Antibody Fv variants against HypA

The target is the hydrogenase maturation factor HypA from Mobiluncus: MHELALARSIFRIADRAAAGRAVSTIYLDVGVLRQVVPDALDFAWGCMSRQSENLARSKLRINLVSAVITCEECGADTPIDDNLIFACATCNSTRYHVKTGEEFILTEMDVS

The starting binder is an antibody Fv: VH: EVTLKESGPALVKPTQTLTLTCTFSGFSFKTTVVGLGWIRQPPGKALEWLANIDYKDKNRYNPSLKNRLTISKDTSKNQVVLTMTNMDPVDTATYYCARVLLFIIYVWGQGTMVTVSS VL: DIQMTQSPSSLSASVGDRVTITCLASEDLEELLAWYQQKPGKAPKLLIYAGVIFMSGVPSRFSGSGSGTDYTLTISSLQPEDFATYYCQQAVDEHVTFGGGTKVEIK

The site combines a helical face, including S9, R12, I13, R16 and A17, with a strand running from F104 to V111. The heavy chain lies mainly along the strand, while the light chain covers much of the helix and the strand's beginning. Binder residues carry the prefix H: or L: and are numbered sequentially along each chain; unprefixed residues belong to HypA.

All structures here are computed, and their consequences for binding are estimates that no experiment has checked. Each step mutates the template, meaning the best design so far.

1. H:Y106F removes the hydroxyl from a CDR-H3 tyrosine that rests against I105 and L106 and hydrogen-bonds to the L106 backbone. The variant is predicted to bind far worse and is set aside. No reliable pose emerges, but since only the hydroxyl differs, its hydrogen bond is probably an important anchor.

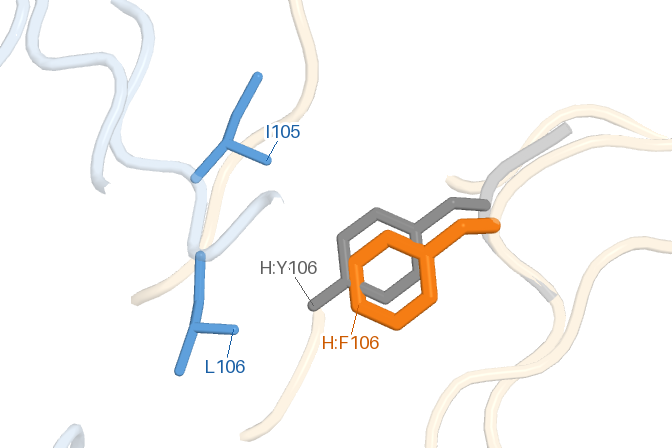
H:Y106F beside I105 and L106, with the old side chain gray, the new one orange and target residues blue. Throughout, dashed lines are the polar contacts of just the one model drawn; the text counts only contacts that most of the models share.

2. L:V52F puts an aromatic ring in place of a CDR-L2 valine that touches L6 and S9. Predicted binding is much worse, so valine stays. The complex cannot be modeled with confidence; the ring may be too large for the space beside the helix.

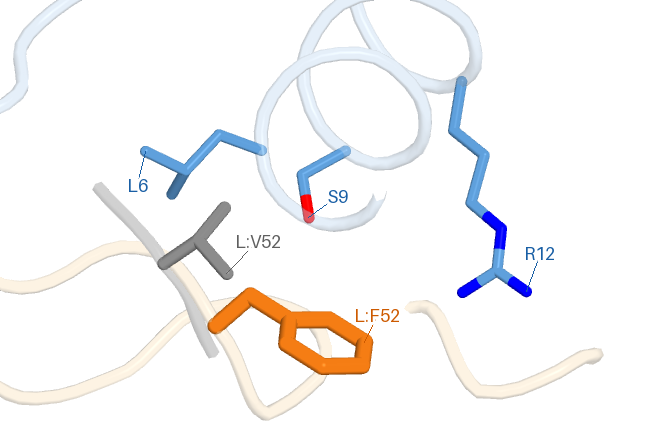
L:V52F with target residues L6, S9 and R12.

3. H:V33I and H:K56N come together. The CDR-H1 valine touches M109 and V111 and pairs with the M109 backbone, while the CDR-H2 lysine hydrogen-bonds to the S112 backbone. This design is predicted to bind better and becomes the template. H:I33 keeps the valine's contacts and adds R21, whereas H:N56 loses S112 and only grazes R21. H:Y55 gains a hydrogen bond to R21, and H:L101 meets T107. Closer packing around R21 may explain the gain, though neither mutation can be credited alone.

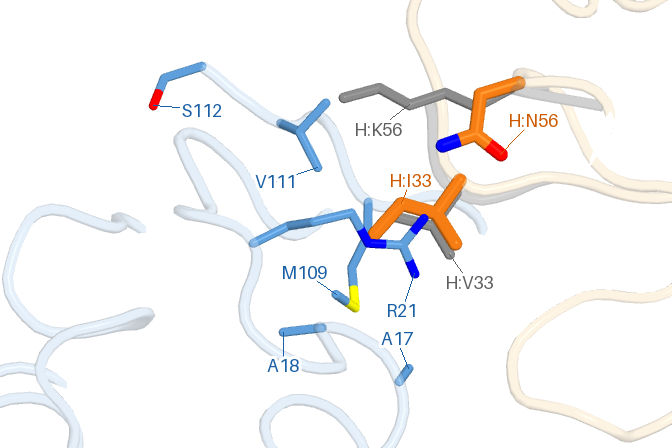
H:V33I and H:K56N among R21, M109, V111 and S112.

4. L:A50L enlarges a CDR-L2 alanine lying against I13. The result is predicted to bind far worse, and alanine is retained. With no dependable pose, the reason is a guess: a methyl group may be about all that fits so near the helix.

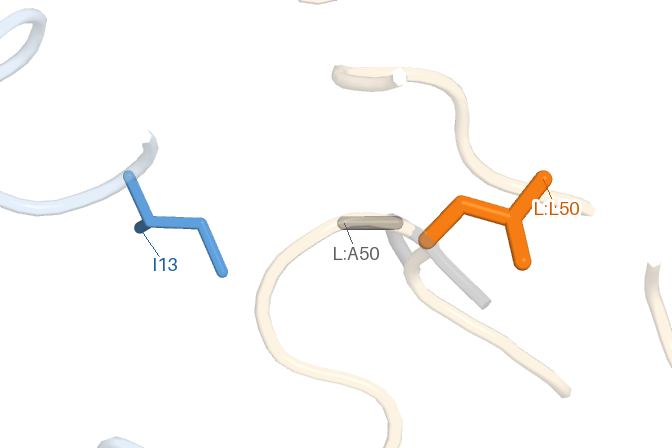
L:A50L near I13, with the variant laid onto the template's pose.

5. L:V92Y changes a CDR-L3 residue whose backbone hydrogen-bonds to R16. Predicted binding is about the same, leaving the template as it is. Tyrosine keeps the bond, which needs no particular side chain, and also leans on R16. That addition may be offset by lost heavy-chain contacts with V111, R21 and T107.

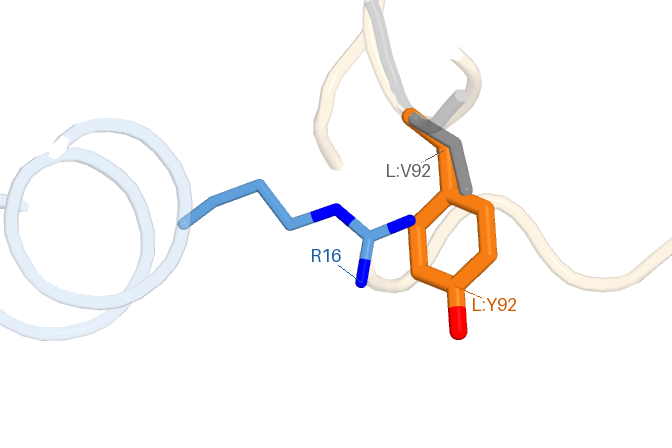
L:V92Y next to R16.

6. H:I33T is paired with H:L101I in CDR-H3. The template's isoleucine touches R21, M109 and V111, and its leucine touches T107. The pair is predicted to bind much worse and is dropped. H:I101 still meets T107, and H:T33 keeps V111 and the backbone bond to M109. Its packing against R21 and M109 disappears, however, as does the H:Y55 bond to R21. The smaller, polar threonine plausibly covers this patch poorly, but the second mutation may contribute.

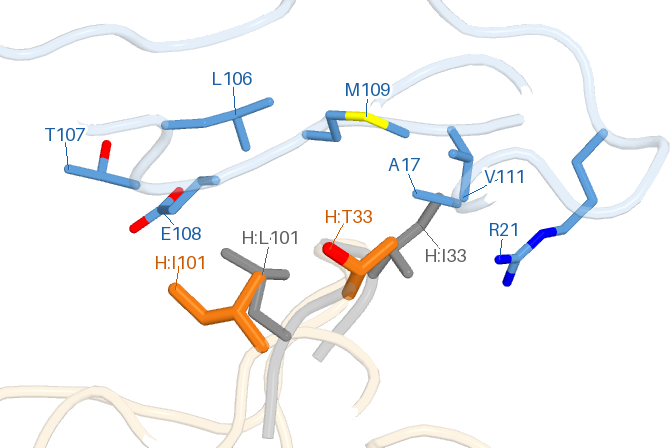
H:I33T and H:L101I with R21, T107, M109 and V111.

7. L:I53L moves the branch point of a CDR-L2 side chain nestled among I13, F104 and I105. Binding is predicted to be far worse, and the template stands. No trustworthy pose is obtained. Because the two residues are similarly hydrophobic, shape probably matters here.

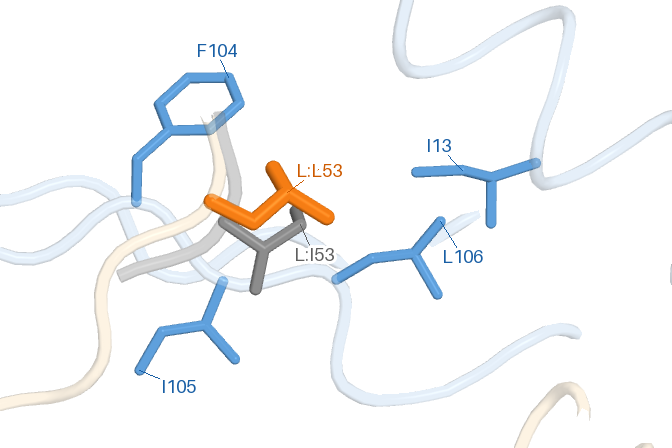
L:I53L among I13, F104, I105 and L106.

8. L:I53F replaces the same isoleucine, in contact with I13, F104 and I105, with phenylalanine. The variant is predicted to bind better and is carried forward. The ring keeps all three partners and reaches S9 and I10. L:Y49 gains a hydrogen bond to the L106 backbone, while a few other packing contacts come and go. A broad, flat ring seems to fill the gap between helix and strand better than either branched residue.

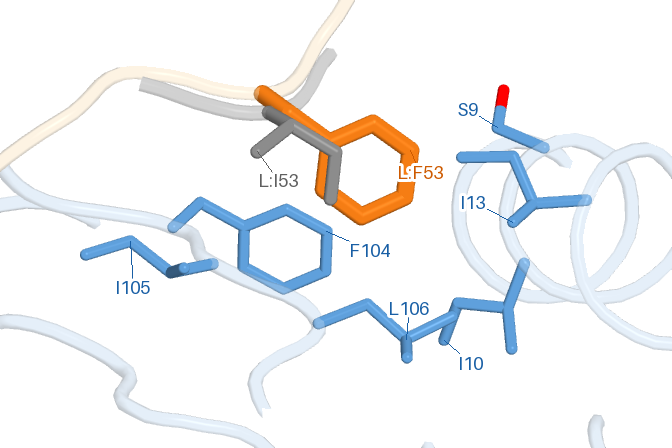
L:I53F with S9, I10, I13, F104 and I105.

9. L:E30W and L:V52W introduce two tryptophans. The CDR-L1 glutamate forms a salt bridge with R16; the valine now touches L6 and F104, with its backbone bonded to R34. The design is predicted to bind far worse and is discarded. Its pose is uncertain. Crowding at L:52 would agree with step 2, although losing the charge could also hurt.

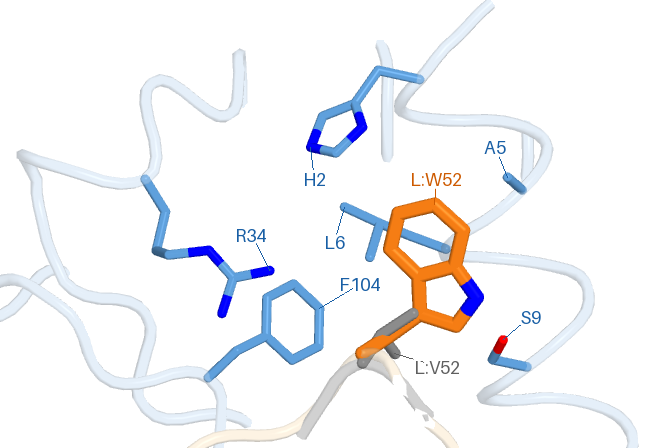
L:V52W near L6, S9, R34 and F104.

10. L:E30Y replaces the glutamate paired with R16, and L:F53L replaces the ring that spans S9, I10, I13, F104 and I105. Predicted binding is much worse, so neither is kept. There is no reliable structure to inspect. Leucine at L:53 is suspect from step 7, which leaves the tyrosine's own effect unknown.

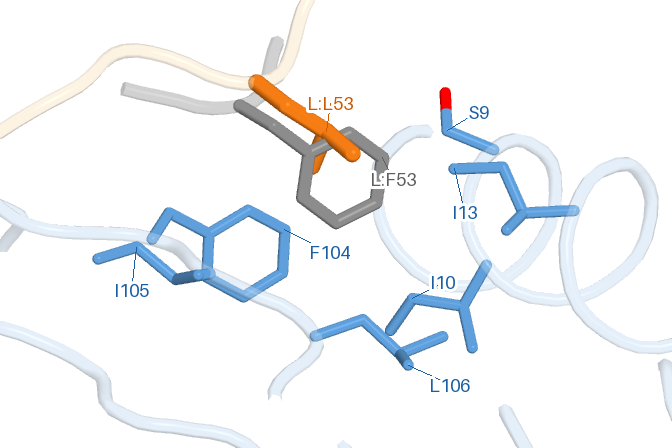
L:F53L with S9, I10, I13, F104 and I105.

11. H:L102G strips the side chain from a CDR-H3 leucine touching I13, R16 and A17. This variant is predicted to bind better and takes over as the template. Glycine only brushes A17, while H:D54 gains a salt bridge with R21. The local contacts do not explain the gain; perhaps shedding bulk lets the heavy chain settle more comfortably.

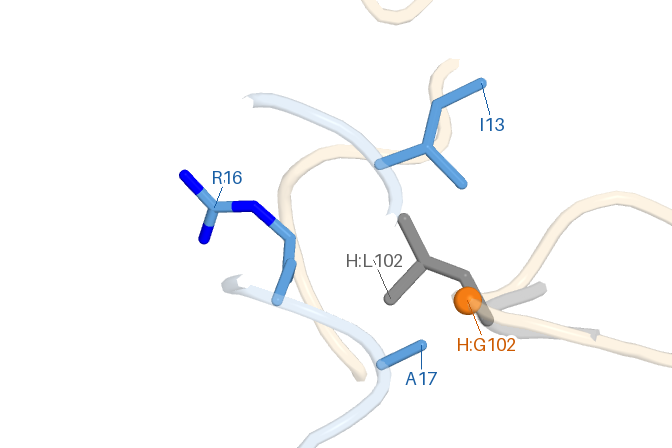
H:L102G beside I13, R16 and A17.

12. L:E30F accompanies the framework mutation L:Y49M. The glutamate pairs with R16 and bonds through its backbone to R12; the tyrosine touches I13 and hydrogen-bonds to the L106 backbone. The combination is predicted to bind far worse and is not retained. L:F30 makes only glancing contact with the arginines, and L:M49 keeps I13 but loses the hydrogen bond. L:V52 also leaves F104. Lost polar interactions at either mutated position could be responsible.

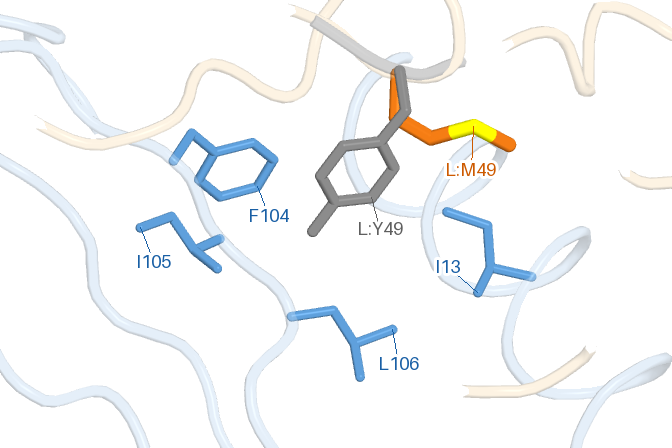
L:Y49M with I13, F104, I105 and L106.

13. H:R99K and H:G102P alter CDR-H3, where the arginine now only skims T107 and E108, and the glycine A17. Predicted binding is essentially unchanged, and the template stays. Lysine grazes T107, while proline rests on R16 and A17. New hydrogen bonds from H:Y55 to the A18 backbone and from H:N56 to R21 may compensate for losing the H:D54 salt bridge.

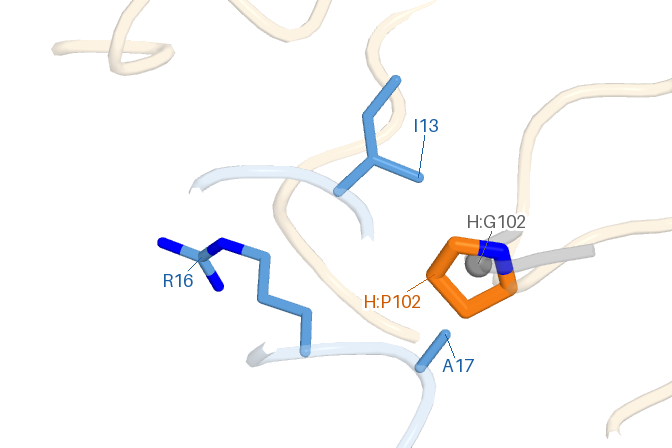
H:G102P beside I13, R16 and A17.

14. L:F54Y adds a hydroxyl to a CDR-L2 residue whose backbone pairs with that of F104. The variant is predicted to bind about equally well and is not adopted. The bond persists, and L:S56 gains packing against E103. A contact made through the main chain is probably indifferent to this modest change.

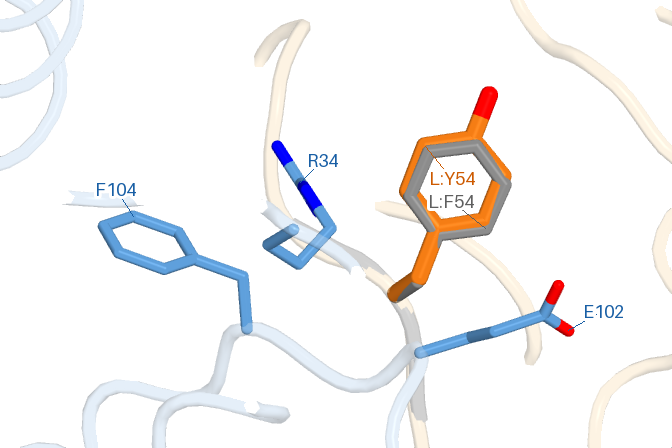
L:F54Y near R34, E102 and F104.

15. H:F103M exchanges a CDR-H3 ring lying against R16 for a flexible chain. Predicted binding hardly moves, so phenylalanine remains. Methionine finds no lasting partner on HypA, and the H:D54 salt bridge to R21 is lost, suggesting that neither that bridge nor the ring's contact is essential.

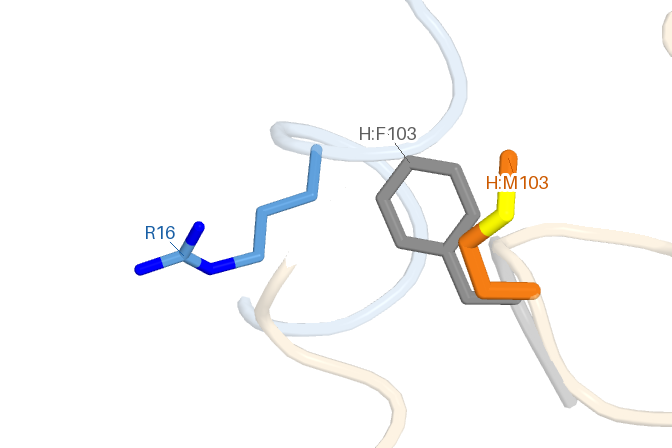
H:F103M next to R16.

16. L:L32Y changes a CDR-L1 leucine touching R12, I13 and R16, while L:F53M changes the ring contacting S9, I10, I13, F104 and I105. The design is predicted to bind much worse and is set aside. Tyrosine loses I13, methionine loses S9 and I105, and H:Y106 no longer bonds to L106. Poorer filling between helix and strand is a likely cause, though the two mutations cannot be separated.

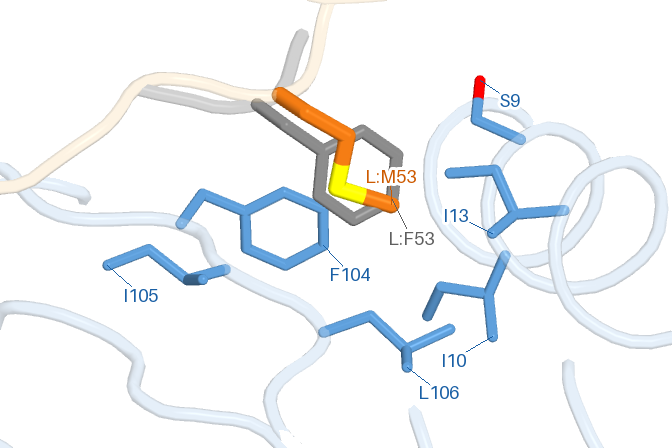
L:F53M with S9, I10, I13, F104 and I105.

The best design overall is the template from step 11, carrying H:V33I, H:K56N, H:L102G and L:I53F. It has a confidently modeled interface and is predicted to bind far better than the start.

Its sequence is: VH: EVTLKESGPALVKPTQTLTLTCTFSGFSFKTTIVGLGWIRQPPGKALEWLANIDYNDKNRYNPSLKNRLTISKDTSKNQVVLTMTNMDPVDTATYYCARVLGFIIYVWGQGTMVTVSS VL: DIQMTQSPSSLSASVGDRVTITCLASEDLEELLAWYQQKPGKAPKLLIYAGVFFMSGVPSRFSGSGSGTDYTLTISSLQPEDFATYYCQQAVDEHVTFGGGTKVEIK

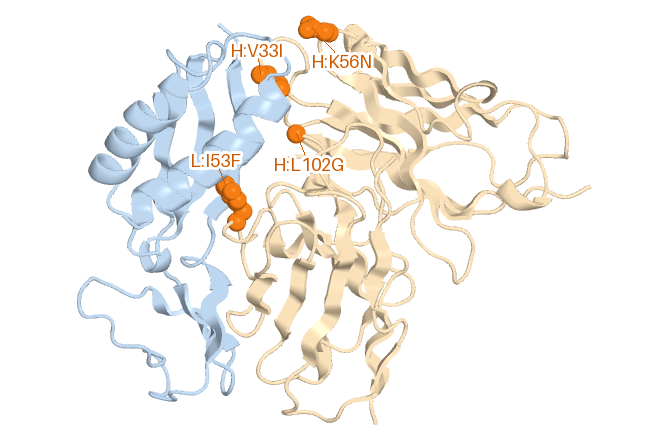
The whole final complex, with HypA pale blue, the binder pale orange and side chains that differ from the start as orange spheres.

Against HypA, the predictions favor a closely fitted hydrophobic center around I13, F104 and I105. Phenylalanine is the best residue tried at L:53, flanked by small side chains, alanine at L:50 and valine at L:52. Along the strand, the favored design hydrogen-bonds to the target backbone through the tyrosines H:Y106 and L:Y49 and the main chains of L:F54 and H:I33. The evidence is most direct for the H:Y106 hydroxyl.

Around that center, the models place acidic L:E30 and L:E31 opposite R16 and R12, leucine at L:32 over I13, and isoleucine at H:33 against M109, although none is tested alone. Glycine is preferred to leucine at H:102, and L:54, L:92 and H:103 tolerate the replacements tried. The predictions argue against bulk at L:50 or L:52, leucine at L:53 and removal of the H:Y106 hydroxyl, and less certainly against aromatics at L:30 or a small polar residue at H:33.